Redesigning an antibody Fv against CsoR

The target is the copper-sensing transcriptional repressor CsoR from Leuconostoc.

Target sequence: MNTIAYQYENIQNRLKRSAGQINGIVNMIDEERPCEEVVTQLSAVRASLDKAIKLVIAENIRNCSEAETGSEQYQKALELLVRAK

Starting heavy (HC) and light (LC) chains, each numbered sequentially: VH: EVQLQESGPSLVKPSQTLSLTCSVTGDSISSQFQSWIRKFPGNKLEYMGYINRRGRLNYHPSLKSRISITRDTSKNQYYLQLNSVTTEDTATYYCARGADLYWGQGTSVTVSS VL: DIVLTQSPATLSVTPGDSVSLSCRASQSINTFLHWYQQKSHESPRLLIKYTNQLLSGIPSRFSGSGSGTDFTLSINSVETEDFGMYFCQQSLSPPKTFGGGTKLEIK

Folding the sequences together gives this model.
Amino acid sequence: MNTIAYQYENIQNRLKRSAGQINGIVNMIDEERPCEEVVTQLSAVRASLDKAIKLVIAENIRNCSEAETGSEQYQKALELLVRAK
Amino acid sequence: EVQLQESGPSLVKPSQTLSLTCSVTGDSISSQFQSWIRKFPGNKLEYMGYINRRGRLNYHPSLKSRISITRDTSKNQYYLQLNSVTTEDTATYYCARGADLYWGQGTSVTVSS
Amino acid sequence: DIVLTQSPATLSVTPGDSVSLSCRASQSINTFLHWYQQKSHESPRLLIKYTNQLLSGIPSRFSGSGSGTDFTLSINSVETEDFGMYFCQQSLSPPKTFGGGTKLEIK
Repeated sequence: MNTIAYQYENIQNRLKRSAGQINGIVNMIDEERPCEEVVTQLSAVRASLDKAIKLVIAENIRNCSEAETGSEQYQKALELLVRAK
Repeated sequence: EVQLQESGPSLVKPSQTLSLTCSVTGDSISSQFQSWIRKFPGNKLEYMGYINRRGRLNYHPSLKSRISITRDTSKNQYYLQLNSVTTEDTATYYCARGADLYWGQGTSVTVSS
Repeated sequence: DIVLTQSPATLSVTPGDSVSLSCRASQSINTFLHWYQQKSHESPRLLIKYTNQLLSGIPSRFSGSGSGTDFTLSINSVETEDFGMYFCQQSLSPPKTFGGGTKLEIK
């Protein structure tokens, strides 16, 4: 089992969990849950999506490592990582 | 202190409409959303649906064709109507208030010929 | 519909014992799992919301843990007032569903 296939599956699973959690937050709003509860769940989703962004960027860099490090594609991947900060 | 009391018939014949009332004391019903939940023989619980403060309804999909939840703020009451009942609707019916669900005392309803 | 499976169906204990009640979901419900207690001749009462948030007025001997599909309600040193039915309930995905319950009874 190769590491690249595992990373894609990991990213997809994280996104599916976040989508489910977002639907749960919509229900919380309809049920008139306190603002603090809603914000807590929204913050958790944001953190998970931030992690997903970093995982996507890392996977892009890994794919570029099969080319030489001076490539335009590799340099663009590094720029994305810096900007995601 | 807020109190919820369910009331209505204890016996309903098949094919009739079950009508229940939830009387609320100690606060206005427009201040919180309200749910109806039932407990079947054998301790199985089913969340039937709710009406929120803005009047938005959400019903269990299996009940959507025959359930109605309404309210009357002048009487401080919520209502449940369940049409075309069968013996499988025999249960204890609860009203519940707010998102954390503060439950009423429950009323036992038997559907039988 | 998300099925919640509670185990054991009945748990017989002596006051002072510590116990754990299990609730397993058929798919991930994140932390959107709540625990209710129903004593004999009483209405259900919320004990814990969102897996581990103990409601005001509930004794600290109650606690909750888990995430995803596996959840636990723990009672440290059961008291005689704790006997009754315990239900889990999920609120992530409509329709909201309950577990079949665990009866906590005196040995």

All structures and binding effects here are model predictions, so experiments might show something different.

1. Q: What's the call on HC R53→Q + LC N30→T: keep, cut, or indifferent?

A: Indifferent; predicted binding is flat, so the starting design remains the baseline. HC R53 has a salt bridge and a backbone hydrogen bond to target E32, while the neutral glutamine only rests against it. LC T30 gives up the asparagine's hydrogen bond to target Q21 but packs against both Q21 and R17. Either the lost bonds are worth little or the new packing offsets them.

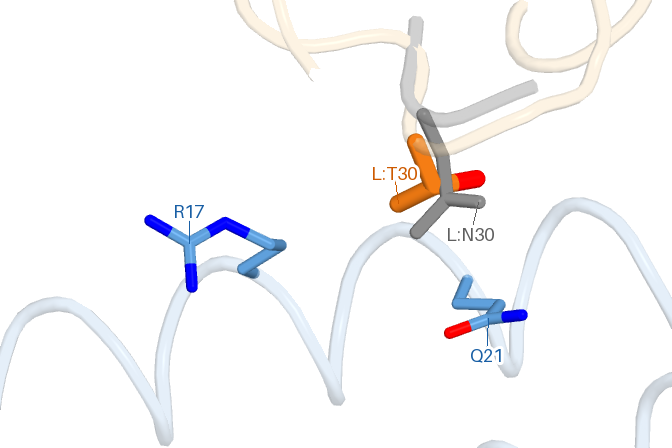
LC N30→T beside target R17 and Q21, with the old side chain in gray, the new one in orange and target residues in blue. Throughout, dashed lines are the polar contacts of just the one model drawn; a bond that most other predictions lack is treated as absent in the text.

2. Q: Does predicted binding get worse or better with HC Q32→R + HC R56→K?

A: Most likely neither, and the baseline stays. HC position 32 only grazes target E32 with either side chain. HC K56 preserves the arginine's packing and salt bridge with target D30, as suits a swap between two long, positive residues. Nearby, HC Y50 loses a hydrogen bond to target D30 and the HC F33 backbone gains one to target E32.

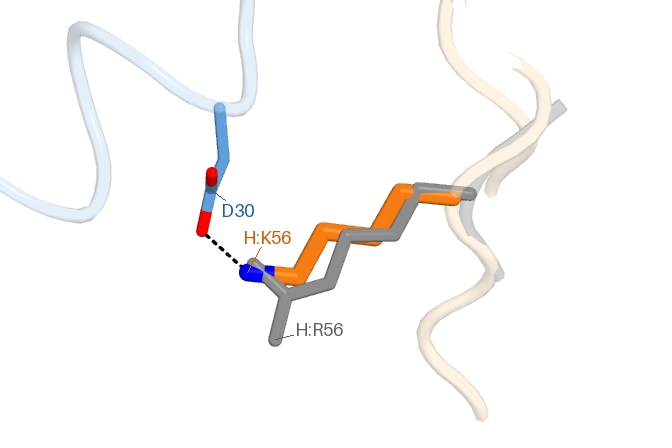
HC R56→K beside target D30.

3. Q: Does LC Y50→R + LC S91→A leave binding intact?

A: Yes, it is essentially untouched in the model, and neither change is kept. LC Y50 packs against target M28 and R33 and hydrogen-bonds to R33. Arginine keeps the M28 contact and forms a salt bridge with target E37, but it also brings a positive charge close to R33, so attraction and repulsion may cancel. LC position 91 hardly reaches target N27 before or after.

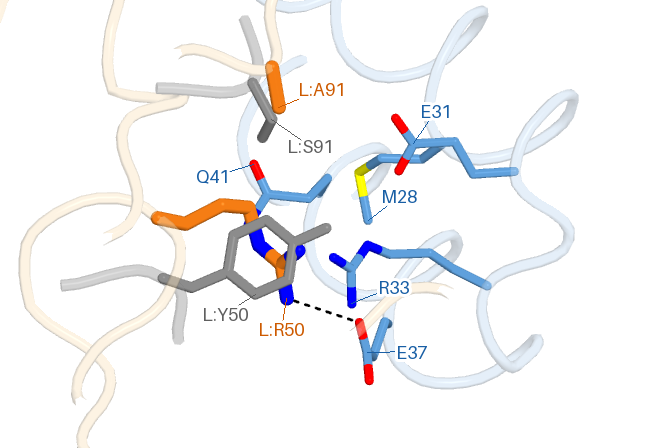
LC Y50→R + LC S91→A with target M28, E31, R33, E37 and Q41.

4. Q: What does HC R54→N + HC R56→N do to affinity for the target?

A: Nothing meaningful; predicted affinity holds steady, as does the baseline. Two salt bridges disappear, HC R54 to target E32 and HC R56 to target D30, and neither shorter asparagine finds a lasting contact. These bridges seem to contribute little, perhaps because water competes well for charged groups on a protein's surface.

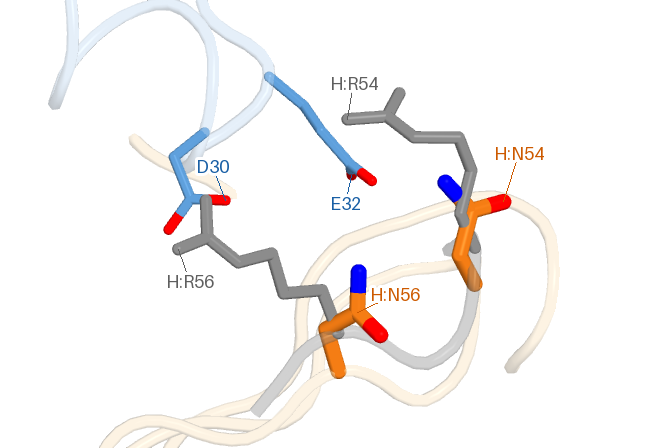
HC R54→N + HC R56→N with target D30 and E32.

5. Q: Keep, cut, or indifferent on HC F33→H + LC K96→Y?

A: Indifferent; computed binding is level, and the pair is left behind. Both positions face target E31. HC H33 packs against it as phenylalanine does and adds a hydrogen bond to its backbone. LC Y96 replaces the lysine's salt bridge with a hydrogen bond and packing. Target E31 apparently accepts neutral polar partners as well as a charged one.

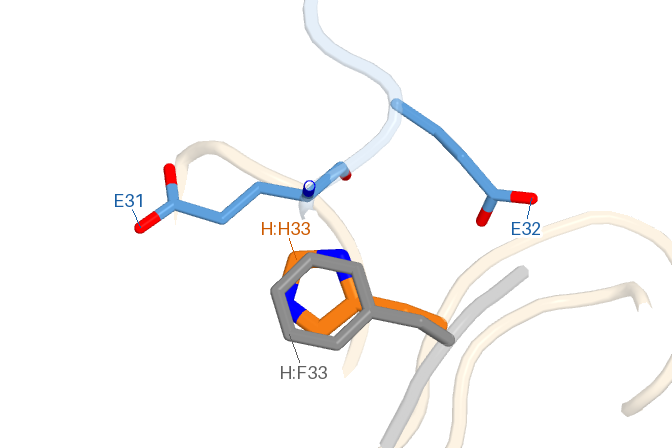
HC F33→H beside target E31 and E32.

6. Q: Is binding expected to get worse or better with HC R53→Y + LC Y50→H?

A: Worse, most likely, so the baseline stands. The original residues engage target E32 (HC R53) and target M28 and R33 (LC Y50). The variant cannot be placed reliably on the target, leaving no new contacts to explain the decline. Either change, or both, could be responsible.

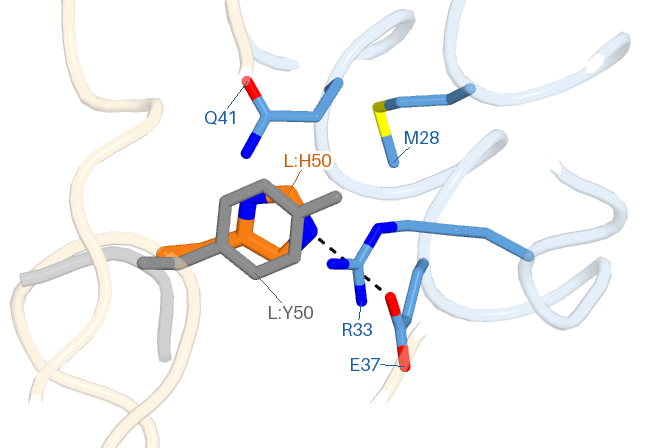
LC Y50→H with target M28, R33, E37 and Q41.

7. Q: Does binding survive LC Y50→F on its own?

A: Yes, and it is predicted to improve, making this variant the new baseline. Removing the hydroxyl costs the hydrogen bond to target R33, yet the ring still packs against target M28 and R33. The HC F33 backbone also gains a hydrogen bond to target E32. A plain aromatic ring may be a better match for methionine and the hydrocarbon stem of arginine, with no hydroxyl to pull away from water.

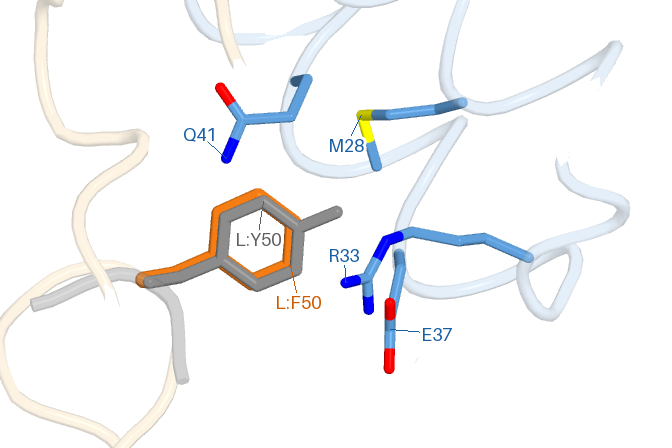
LC Y50→F with target M28, R33, E37 and Q41.

8. Q: How does HC F33→N affect affinity?

A: Hardly at all in the prediction, so phenylalanine stays. HC F33 packs against target E31 and bonds to target E32 through its backbone. Asparagine trades both for a hydrogen bond to the backbone of target E31. As histidine hinted in variant 5, this site seems comfortable with a polar side chain.

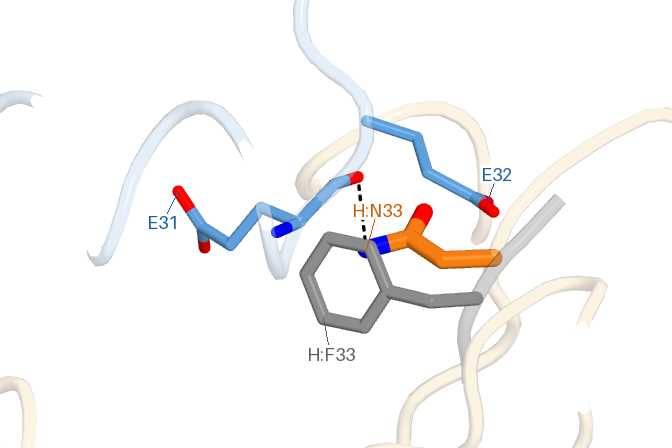
HC F33→N beside target E31 and E32.

9. Q: What's the verdict on LC K49→E: keep, cut, or indifferent?

A: Cut; predicted binding worsens. This framework lysine lies near two opposite charges, forming a salt bridge with target E37 while sitting close to target R33. Glutamate reverses the arrangement, pairing with R33 and crowding E37 with like charge. Among other shifts, the backbone hydrogen bonds from HC A99 to target R33 and from HC F33 to target E32 vanish. Target R33 already has an acidic partner in HC D100, so a second may simply disturb it while leaving target E37 worse off.

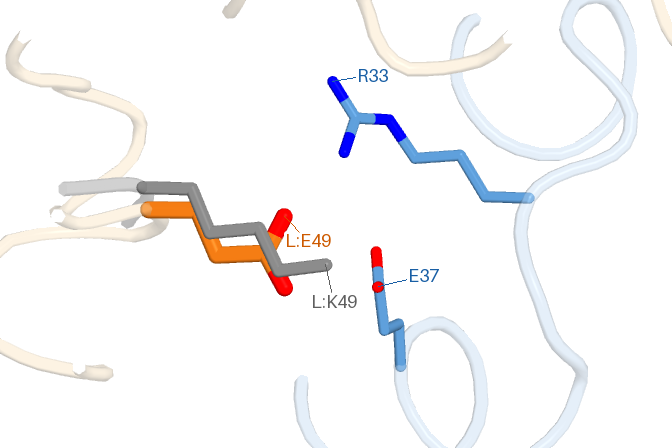
LC K49→E beside target R33 and E37.

10. Q: Would HC R53→S + LC L92→I make binding worse or better?

A: Better, most likely, and both changes join the baseline. HC S53 gives up the salt bridge and packing with target E32, but keeps the backbone hydrogen bond and adds another through its hydroxyl. LC I92 still packs against target G20 and loses contact with G24, while its backbone hydrogen bond moves from target N27 to N23. HC Y50 also loses contacts with target D30 and E31. A compact donor may suit E32, or the branched isoleucine may sit better on the helix; this variant cannot separate the two.

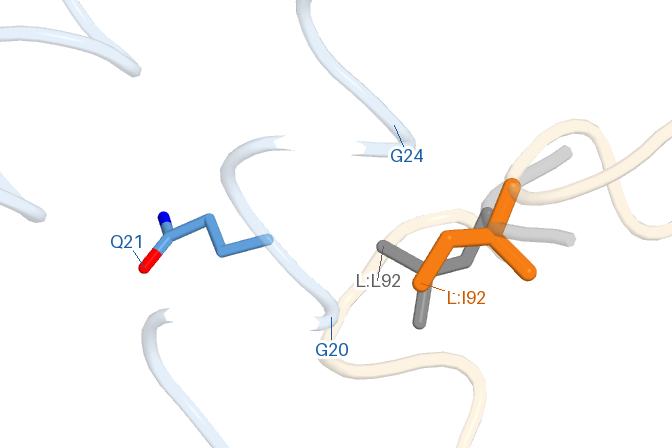
LC L92→I with target G20, Q21 and G24.

11. Q: Does HC F33→W + HC Y50→F leave binding intact?

A: No, it is predicted to impair binding, and both changes are dropped. HC W33 packs against target E31 just as phenylalanine does. HC Y50 only brushes target D30 by now, and HC F50 has no persistent contact. Such small differences don't explain the loss, and neither tryptophan's bulk nor the missing hydroxyl can be singled out.

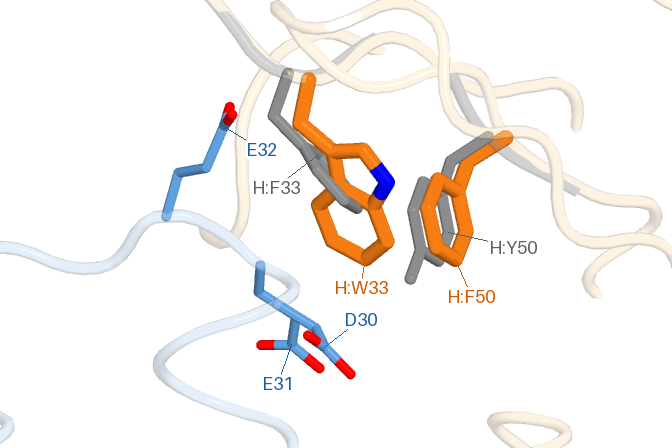
HC F33→W + HC Y50→F with target D30, E31 and E32.

12. Q: What does LC T31→N + LC P94→R do to affinity?

A: It raises predicted affinity, and the pair is carried into the baseline. LC T31 scarcely reaches target Q41, whereas asparagine hydrogen-bonds to it, amide to amide. LC R94 preserves proline's packing against target N27 and extends to a salt bridge with target D30, which also regains its bridge to HC R56. Each change adds a polar contact at little apparent cost, which plausibly explains the gain, though their shares are unknown.

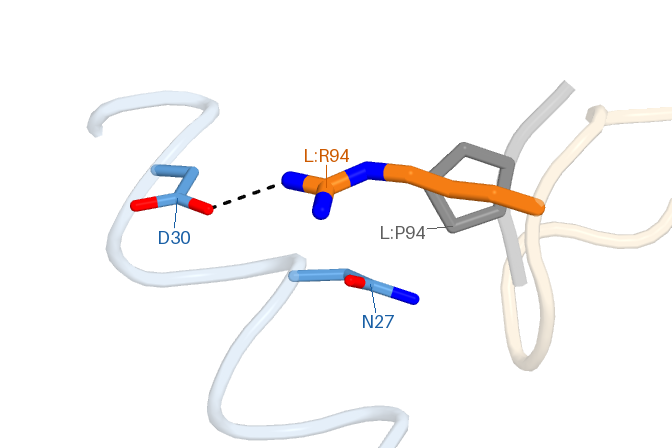
LC P94→R beside target N27 and D30.

13. Q: Is LC F32→R a keep, a cut, or a matter of indifference?

A: Cut; predicted binding worsens sharply. LC F32 packs against target G24, M28 and Q41, and with arginine the model finds no trustworthy bound arrangement. Glycine has no side chain, so G24 leaves a flat spot on the helix beside the greasy M28. A ring probably covers that patch well, whereas a flexible, charged side chain would be costly to bury there.

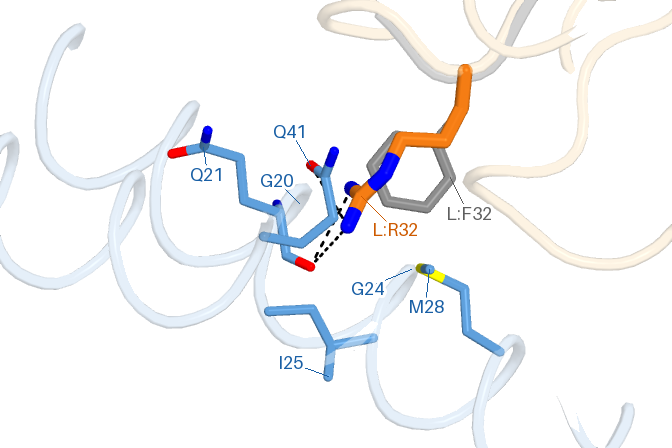
LC F32→R with target G20, Q21, G24, I25, M28 and Q41.

14. Q: Does the model expect worse or better binding from HC R56→K + HC L101→I?

A: Most likely neither, so the baseline is unchanged. Lysine again maintains the salt bridge from HC position 56 to target D30, this time adding some packing. HC position 101 has no lasting contact with the target as either leucine or isoleucine, so a conservative swap there has little to act on.

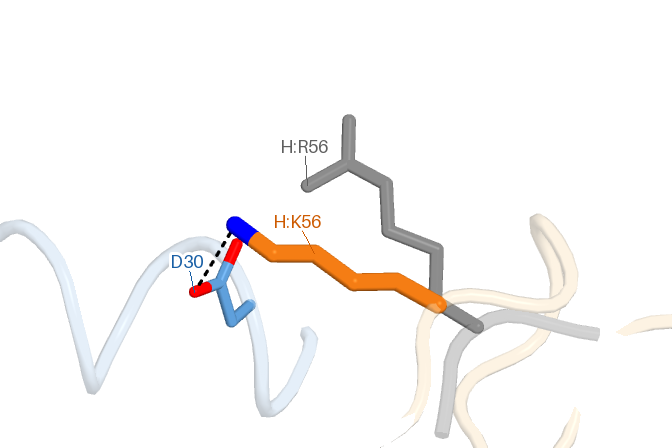
HC R56→K beside target D30.

15. Q: Does binding hold up under HC F33→V?

A: Yes, it is essentially unchanged in the prediction, and valine is not adopted. The smaller side chain loses the packing against target E31 but keeps the backbone hydrogen bond to target E32. HC Y50 and HC N52 pick up packing against target E31 and E32, respectively, and may compensate. As in variant 8, the ring looks dispensable.

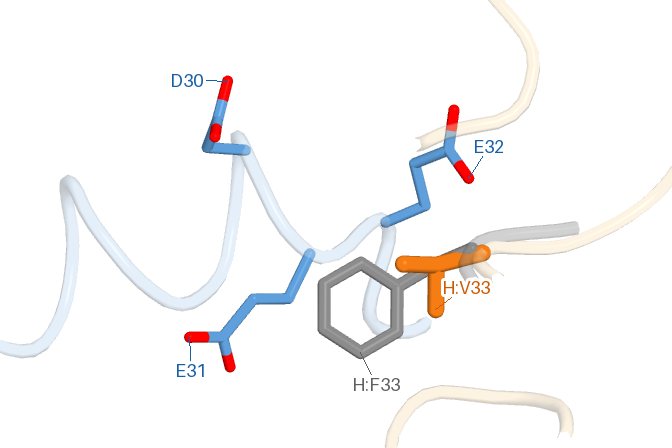
HC F33→V with target D30, E31 and E32.

The best design overall is variant 12, which carries HC R53→S + LC T31→N + LC Y50→F + LC L92→I + LC P94→R. It is predicted to bind far better than the starting design, with moderate confidence in the modelled interface.

Final sequences: VH: EVQLQESGPSLVKPSQTLSLTCSVTGDSISSQFQSWIRKFPGNKLEYMGYINSRGRLNYHPSLKSRISITRDTSKNQYYLQLNSVTTEDTATYYCARGADLYWGQGTSVTVSS VL: DIVLTQSPATLSVTPGDSVSLSCRASQSINNFLHWYQQKSHESPRLLIKFTNQLLSGIPSRFSGSGSGTDFTLSINSVETEDFGMYFCQQSISRPKTFGGGTKLEIK

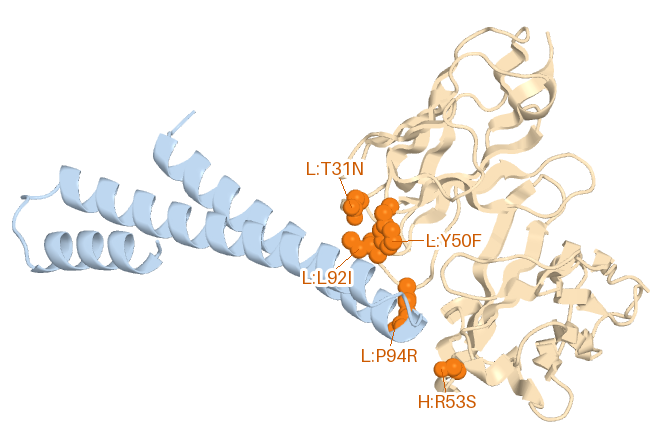
The whole final complex, with the target in pale blue, the binder in pale orange and the side chains that differ from the start as orange spheres.

So what does CsoR want from a binder? The predictions favor nonpolar aromatic rings around target M28: LC F32 over target G24, M28 and Q41, and LC F50 against target M28 and R33. These two have the clearest support from single changes, along with LC K49, where a positive charge facing target E37 is preferred to a negative one.

Around that core, the favored design places a branched hydrophobic residue at LC 92 against target G20, an amide at LC 31 for target Q41, a long positive side chain at LC 94 for target D30, and a small hydroxyl at HC 53 for target E32. These arrived in pairs, so their individual value is uncertain. HC A99 and HC D100 hold target R33 and LC K96 pairs with target E31, though the first two are never varied. HC 33 accepts several smaller residues, and the salt bridges from HC 54 and 56 appear optional in the starting design.

The predictions argue most strongly against arginine at LC 32. They also disfavor glutamate at LC 49 and the combinations HC R53→Y + LC Y50→H and HC F33→W + HC Y50→F.